# A nanobody against the ribonuclease P protein

The surface this nanobody covers runs from a helix, across neighboring strands, to a lysine-bearing loop. It belongs to the protein component of ribonuclease P from Bacteroidales.

Target sequence: MVNKRYSLSKEERLSWKRYIDQLFAEGQSFVAFPLRVVYLPLEEQMQAPVSILISVSKKKFKRAVKRNLIKRQVREAYRVRKYDLIDPLTEKDKRMLVAFLYLDKEIHPFSDIEKAMTKALNILRDKA

Starting nanobody sequence: EVQLLESGGGEVQPGGSLRLSCAASGFTISSNFMSWYRQAPGKQREWVSTIDPFGNTNYAESVKGRFTISRDNAKNTLYLQMSSLRAEDTAVYYCARLEIIISGDDVDWKEVWGQGTLVTVKP

Here is the predicted structure of the unmutated complex.
């Protein structure tokens, strides 16, 4: 607990098709604009307590540079505050799948993303 | 074949009510994120409401308290109950299904739309 790591490991990345399909077939959501947050508590043992994905619509942002900028901002906002969610879940021996979908057609400053992520993590903690 | 067919639009007086329906085929509404969007003349399409597979509902601030999204899983039909209608609610309303597209390490999303149903709130 004193020596927390803020890097995102491979186990914290939601990439397995089975889990992604389950998240979007059974999950719950809320909006912390400009993010739609989709989440699903799991009973299964995952290596990490929380696995995330971040998605920016190719239809809304045709240039990869813009999509990668937005993904980097959302990832950074999550990375620095992730233990607000991880710690309560670890204490309860629980797991969660989370997706962050970027809703807006405009690129937001990082301060907007940071505020949205703080709200999202507070709500997710209450659902844990 | 996935299909979404909206109905229930029409003309209404300010303060009036309408109920929109979206009949879905080719998939099960209860296992999908379903939304209503609207597009007023000359404006961009805007999100109105979403119901998730668990049954949670979310609303755009402009319609909160006046619109209610719901579904009937037995009929595989999505609804939007609209009340206290205003001139600015005049739009074509679209039913939409969230689709997740996985391509290697990349995860994309889009919405699949119906053809829409026109709601006109008379001045």
């Amino acid at each position: 607990m004193v020596n927390k790591r803020y890097s995102l490991s491979k186990e914290e990345r939601l990439s397995w098709k089975r889990y992604i399909d389950q998240l979007f077939a059974e999950g719950q959501s809320f909006v912390a604009f400009p993010l739609r947050v989709v989440y699903l508590p799991l009973e299964e043992q995952m290596q990490a307590p929380v696995s995330i994905l971040i998605s920016v619509s190719k239809k809304k942002f045709k240039r990869a540079v813009k999509r990668n900028l937005i993904k980097r901002q959302v990832r950074e906002a999550y990375r620095v505050r992730k233990y607000d969610l991880i710690d309560p879940l670890t204490e309860k021996d629980k797991r969660m799948l989370v997706a962050f979908l970027y809703l807006d057609k405009e690129i937001h400053p990082f301060s907007d993303i940071e505020k949205a992520m703080t709200k999202a993590l507070n709500i997710l903690r209450d659902k844990a | 074949e996935v299909q979404l067919l909206e109905s229930g639009g029409g003309e209404v007086q300010p303060g009036g009510s309408l109920r929109l329906s979206c009949a879905a085929s080719g998939f099960t509404i209860s296992s999908n994120f379903m939304s209503w969007y609207r597009q007023a003349p000359g404006k961009q399409r805007e999100w109105v409401s979403t119901i998730d597979p668990f049954g949670n509902t979310n609303y755009a601030e402009s319609v909160k308290g006046r619109f209610t999204i719901s579904r009937d899983n037995a009929k595989n039909t999505l609804y939007l109950q609209m009340s206290s209608l205003r001139a600015e609610d005049t739009a074509v309303y679209y039913c939409a299904r969230l689709e997740i597209i996985i391509s290697g390490d990349d995860v994309d999303w889009k919405e699949v739309w119906g053809q829409g149903t026109l709601v006109t709130v008379k001045p």

All structures here, and all verdicts on whether a mutation strengthens, weakens or maintains binding, are computed rather than measured. Residues are numbered sequentially along each chain, without an antibody numbering scheme. Mutations are always in the nanobody, and each mutant is compared with the parent sequence, the best design up to that point.

## The aromatic contacts of CDR1 and CDR3

The first mutant changes F to L at position 33, in CDR1, where the ring rests against target F24, S29 and V38. It is predicted to bind much more weakly. Leucine only grazes S29 and V38 and loses F24, which suggests that hydrophobicity is not enough without the ring's reach and flat face.

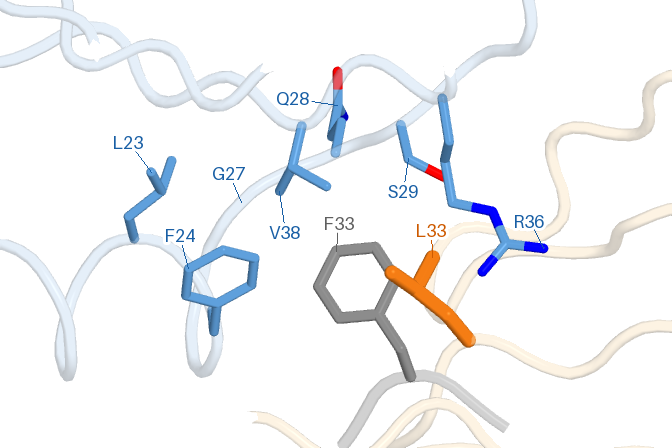
F to L at position 33, with the old side chain gray, the new one orange, and target residues including F24, S29 and V38 blue. The close-ups each come from a single predicted structure, whose polar contacts are dashed; the discussion ignores those that don't recur across predictions.

The next mutant combines N to P at position 58 with W to K at position 109. In CDR2, N58 hydrogen-bonds to target S29. In CDR3, W109 hydrogen-bonds to target S55 and S57 and lies against them, K60, L101 and L103. The calculation strongly disfavors the pair and yields no reliable binding geometry. Proline restricts the backbone and lysine brings positive charge near target lysines, so either could be responsible.

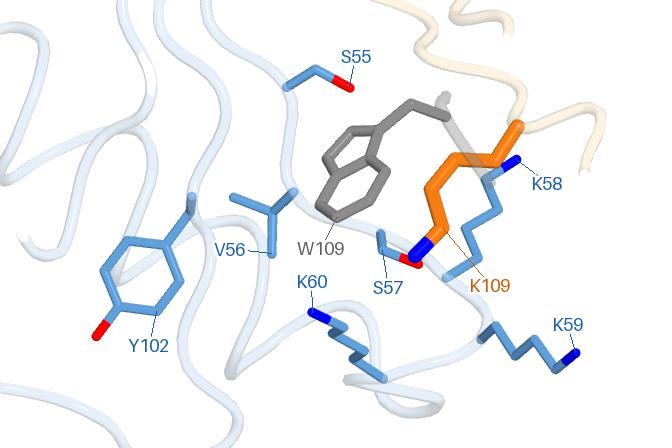
W to K at position 109, overlaid on the parent's pose near target S55, S57, K58 and K60.

Another mutant pairs F to W at position 33 with I to P at position 102. F33 contacts target F24, S29 and V38, while CDR3's I102 leans on K17 and I20 of the target helix. This mutant underperforms badly in silico and cannot be placed with confidence. An oversized ring or a kinked CDR3 might explain that.

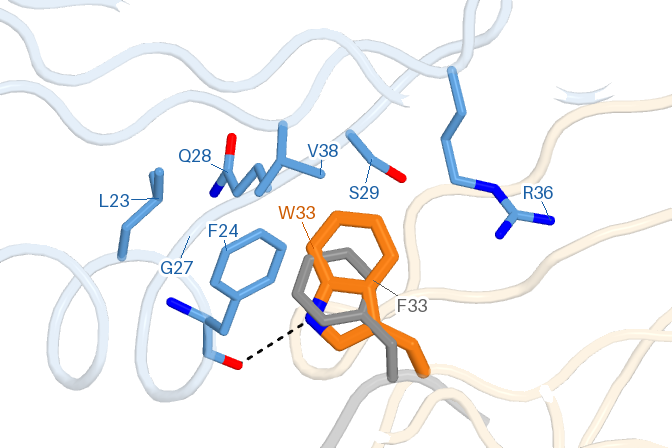
F to W at position 33, among target F24, S29, R36 and V38.

## CDR2 at the helix end, CDR3 along the strand and loop

Still on the starting sequence, F to N at position 54 comes with D to Q at position 108. F54 touches target Q28, and D108 lies against target K58 and hydrogen-bonds to its backbone. The combination is computed to be favorable and becomes the parent sequence.

N54 now hydrogen-bonds to the backbone of target E26, and Q108 adds a bond to that of target V56. Nanobody S35 and Y37 gain hydrogen bonds to target R36, while D52 and N56 lose theirs to target S29 and Q28. Amides suit exposed backbone groups, but this mutant alone cannot tell us which mutation matters.

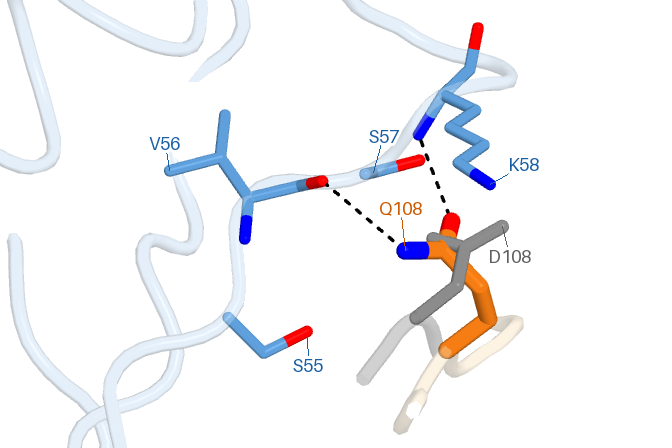
D to Q at position 108, beside target S55, V56, S57 and K58.

Within CDR3, D to L at position 105 is joined by V to W at position 107. In this parent D105 touches target S15, and V107 sits against target F24 and L53 while its backbone bonds to target S55. The modelled interaction gets far weaker, with no trustworthy pose. Tryptophan may be too bulky for the valine's site, or leucine may suit the polar loop poorly.

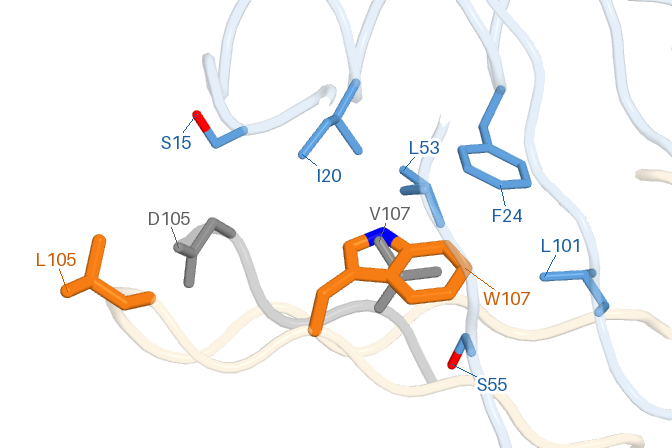
V to W at position 107 and D to L at position 105, with target S15, F24, L53 and S55.

Next is W to F at position 109, where the indole currently spans target S57, K60, L101, Y102 and L103. The mutant is predicted to bind more tightly and is carried forward. Phenylalanine settles against target S55, S57 and L101. Its footprint is smaller, so the gain may reflect a better fit, though the contacts alone do not establish this.

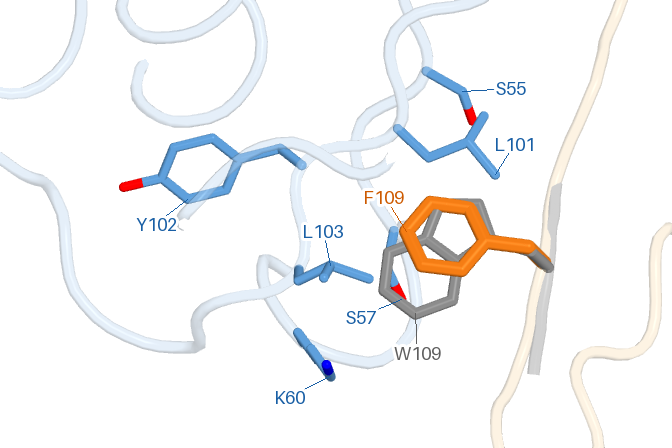
W to F at position 109, among target S55, S57, L101 and L103.

Q to D at position 108 restores the starting residue, replacing a glutamine that bonds to the backbone of target V56 and K58. The calculation finds little difference, and the parent sequence keeps Q108. Aspartate holds K58 without the V56 bond. That bond therefore seems dispensable, pointing to N54 as the likelier source of the earlier paired gain.

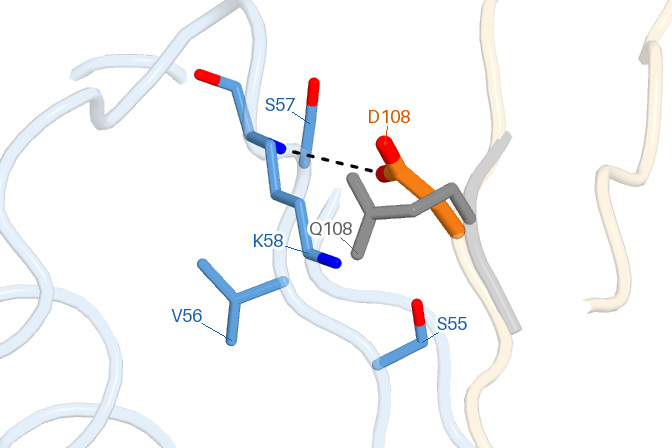
Q to D at position 108, next to target V56 and K58.

## Around the target's helix-to-strand junction

One mutant carries both F to S at position 33 and D to S at position 52. F33 here covers target F24, G27, Q28, S29 and V38, and D52 touches Q28. The pair is computed to be highly unfavorable. Neither serine keeps a consistent contact, and distant interactions lapse, including the salt bridge from nanobody E111 to target K60. Losing the ring is a plausible cause given the leucine result, but S52 may contribute.

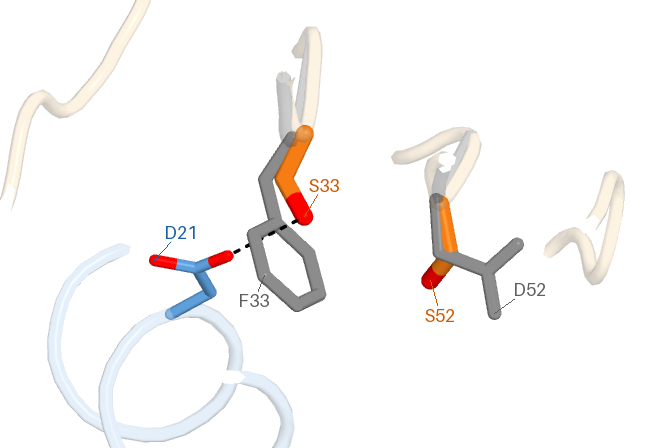
F to S at position 33 and D to S at position 52, with the parent overlaid on the mutant's pose and target D21 drawn.

D to Y at position 52 is then paired with D to E at position 106. D52 rests on target Q28, and D106 forms a salt bridge with target K58. Predicted binding is much weaker. Both replacements keep those contacts, but nanobody F33 loses target G27 and Q28, and S35 loses its bond to target R36. Tyrosine may displace its neighbors, although the longer acid cannot be ruled out.

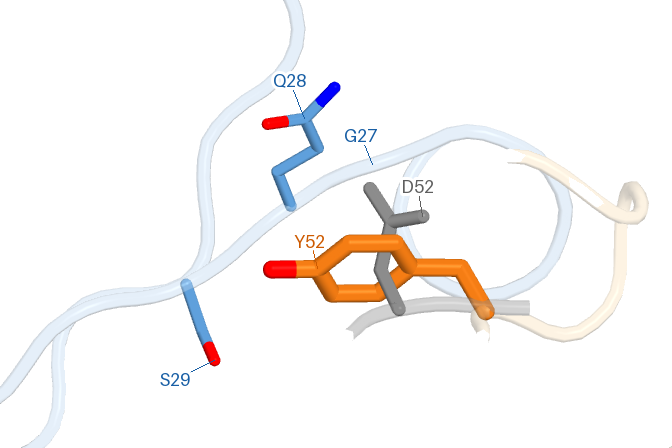
D to Y at position 52, facing target G27, Q28 and S29.

N to V at position 54 replaces the amide that bonds to the backbone of target E26. The calculation heavily disfavors it. Valine only brushes target A25 and E26, and its side chain cannot hydrogen-bond, so the helix end appears to prefer a polar partner.

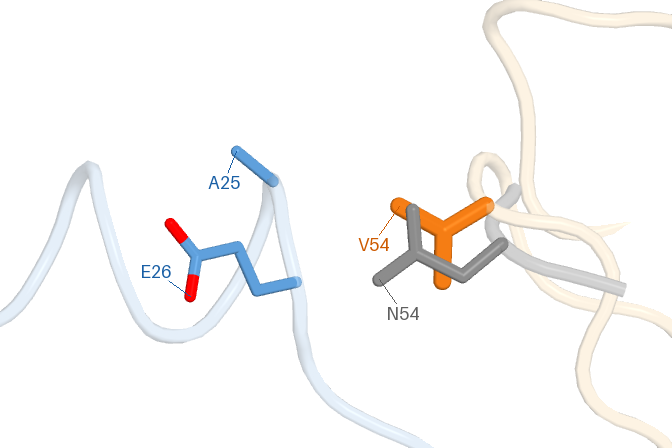
N to V at position 54, near target A25 and E26.

Another mutant combines D to N at position 52 with Q to D at position 108. D52 touches target Q28, and Q108 bonds to the backbone of target V56 and K58. It outperforms the parent sequence in silico and takes its place. N52 keeps Q28 and adds a hydrogen bond to target S29, nanobody N58 gains one to Q28, and D108 retains K58. Since the mutation at 108 is neutral alone, N52 probably supplies the gain, perhaps because an amide can donate hydrogen bonds as well as accept them.

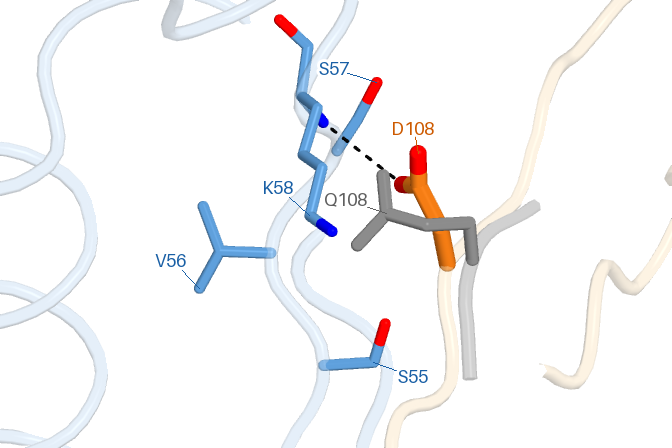
Q to D at position 108, alongside target S55 through K58.

N to R at position 54 exchanges a residue that now both touches target E26 and bonds to its backbone. The modelled interaction is about as strong as before, and N54 stays. Arginine forms a salt bridge with E26, while nanobody N52 trades its bond to target S29 for the backbone of E26 and G27. One polar arrangement apparently substitutes for another.

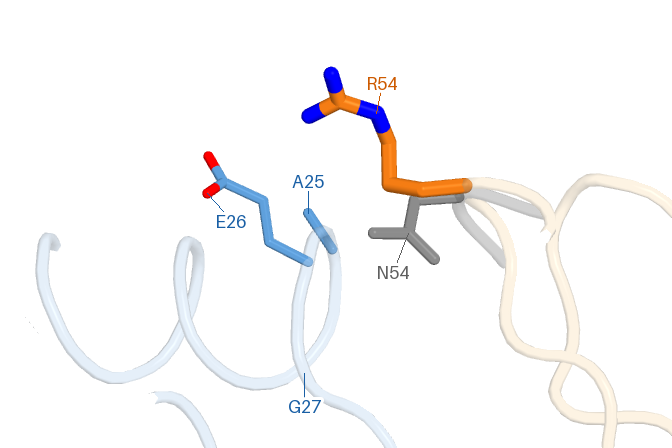
N to R at position 54, by target A25, E26 and G27.

## The target's strands around L101 and R36

F to S at position 109 replaces the ring lying across target S55, V56, S57 and L101. The mutant underperforms by a wide margin in silico. Serine retains only the backbone hydrogen bond to S57, suggesting that this bond cannot make up for lost side-chain packing.

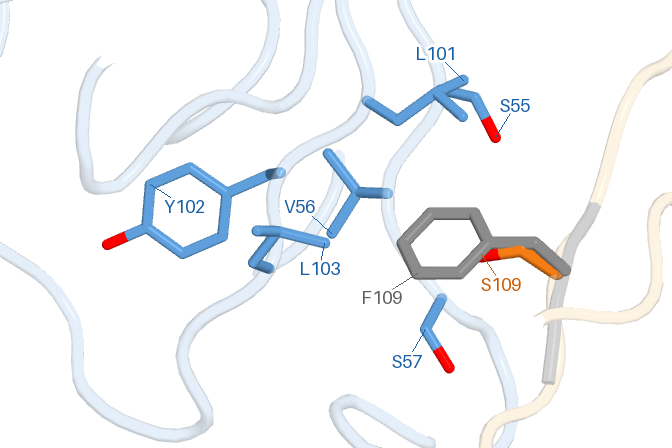
F to S at position 109, with target S55, V56, S57 and L101.

N to Y at position 56 is tested together with F to V at position 109. Nanobody N56 only skims target E26 and Q28, while F109 covers target S55 through S57 and L101. The mutant is predicted to bind far more weakly. Tyrosine reaches Q28, but nanobody N58 loses its bond to Q28 and its packing against target S29. Valine keeps S57 and L101 but gives up S55 and V56. Either disturbance could account for the result.

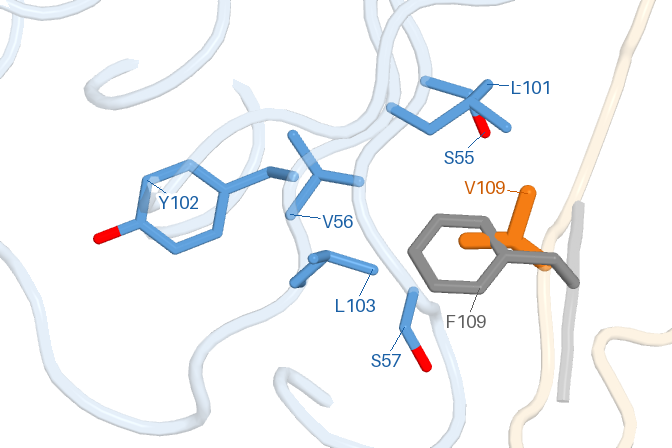
F to V at position 109, near target S55, V56, S57 and L101.

S to I at position 35 replaces a CDR1 hydroxyl that hydrogen-bonds to target R36. It is computed to be unfavorable, and the parent sequence stands. Isoleucine touches R36 without bonding to it, and nanobody N52 loses its contacts with target Q28 and S29. The charged arginine seems better served by a small polar neighbor.

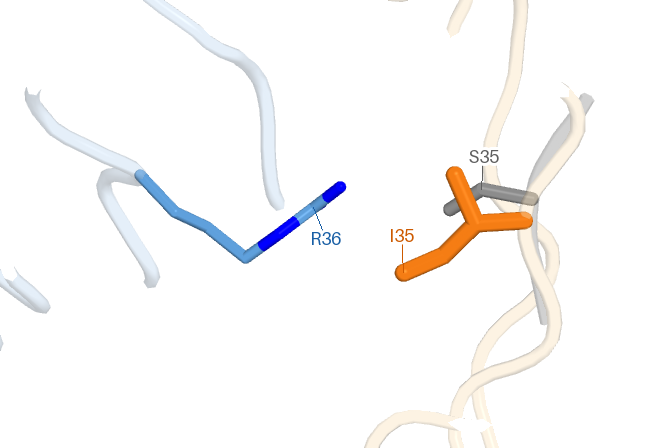
S to I at position 35, opposite target R36.

## The whole interface

The best design is the mutant that introduces N52 and restores D108. It differs from the start by D to N at position 52, F to N at position 54 and W to F at position 109. It is predicted to bind much more tightly than the start, with a confidently modelled interface.

Final sequence: EVQLLESGGGEVQPGGSLRLSCAASGFTISSNFMSWYRQAPGKQREWVSTINPNGNTNYAESVKGRFTISRDNAKNTLYLQMSSLRAEDTAVYYCARLEIIISGDDVDFKEVWGQGTLVTVKP

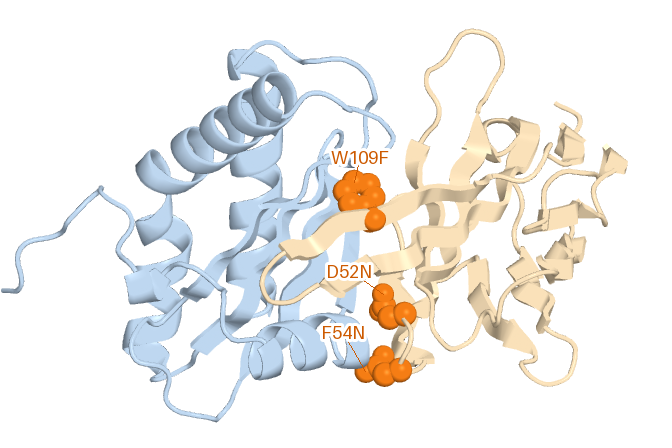
The final complex, with the target pale blue, the nanobody pale orange, and side chains that differ from the start as orange spheres.

The predictions favor phenylalanine at two nanobody positions: 33, against target F24 and V38, and 109, against target S55 through S57 and L101. Nanobody I100, I102 and V107 add hydrophobic contact around target I20, F24 and L53, though none is tested alone.

Around these, the calculation prefers polar partners: asparagine at 52 for target Q28 and S29, asparagine or arginine at 54 for target E26, and serine at 35 for target R36. Position 108 accepts aspartate or glutamine. Nanobody D105, D106 and E111 pair with target R13, K58 and K60 in the model, although their individual contributions are unknown.

The predictions argue against smaller, nonaromatic residues at 33 and 109, and against hydrophobic replacements at 35 and 54. Prolines at 58 and 102, lysine at 109, and large aromatics at 52, 56 and 107 or tryptophan at 33 also warrant caution, though that evidence comes only from paired mutations.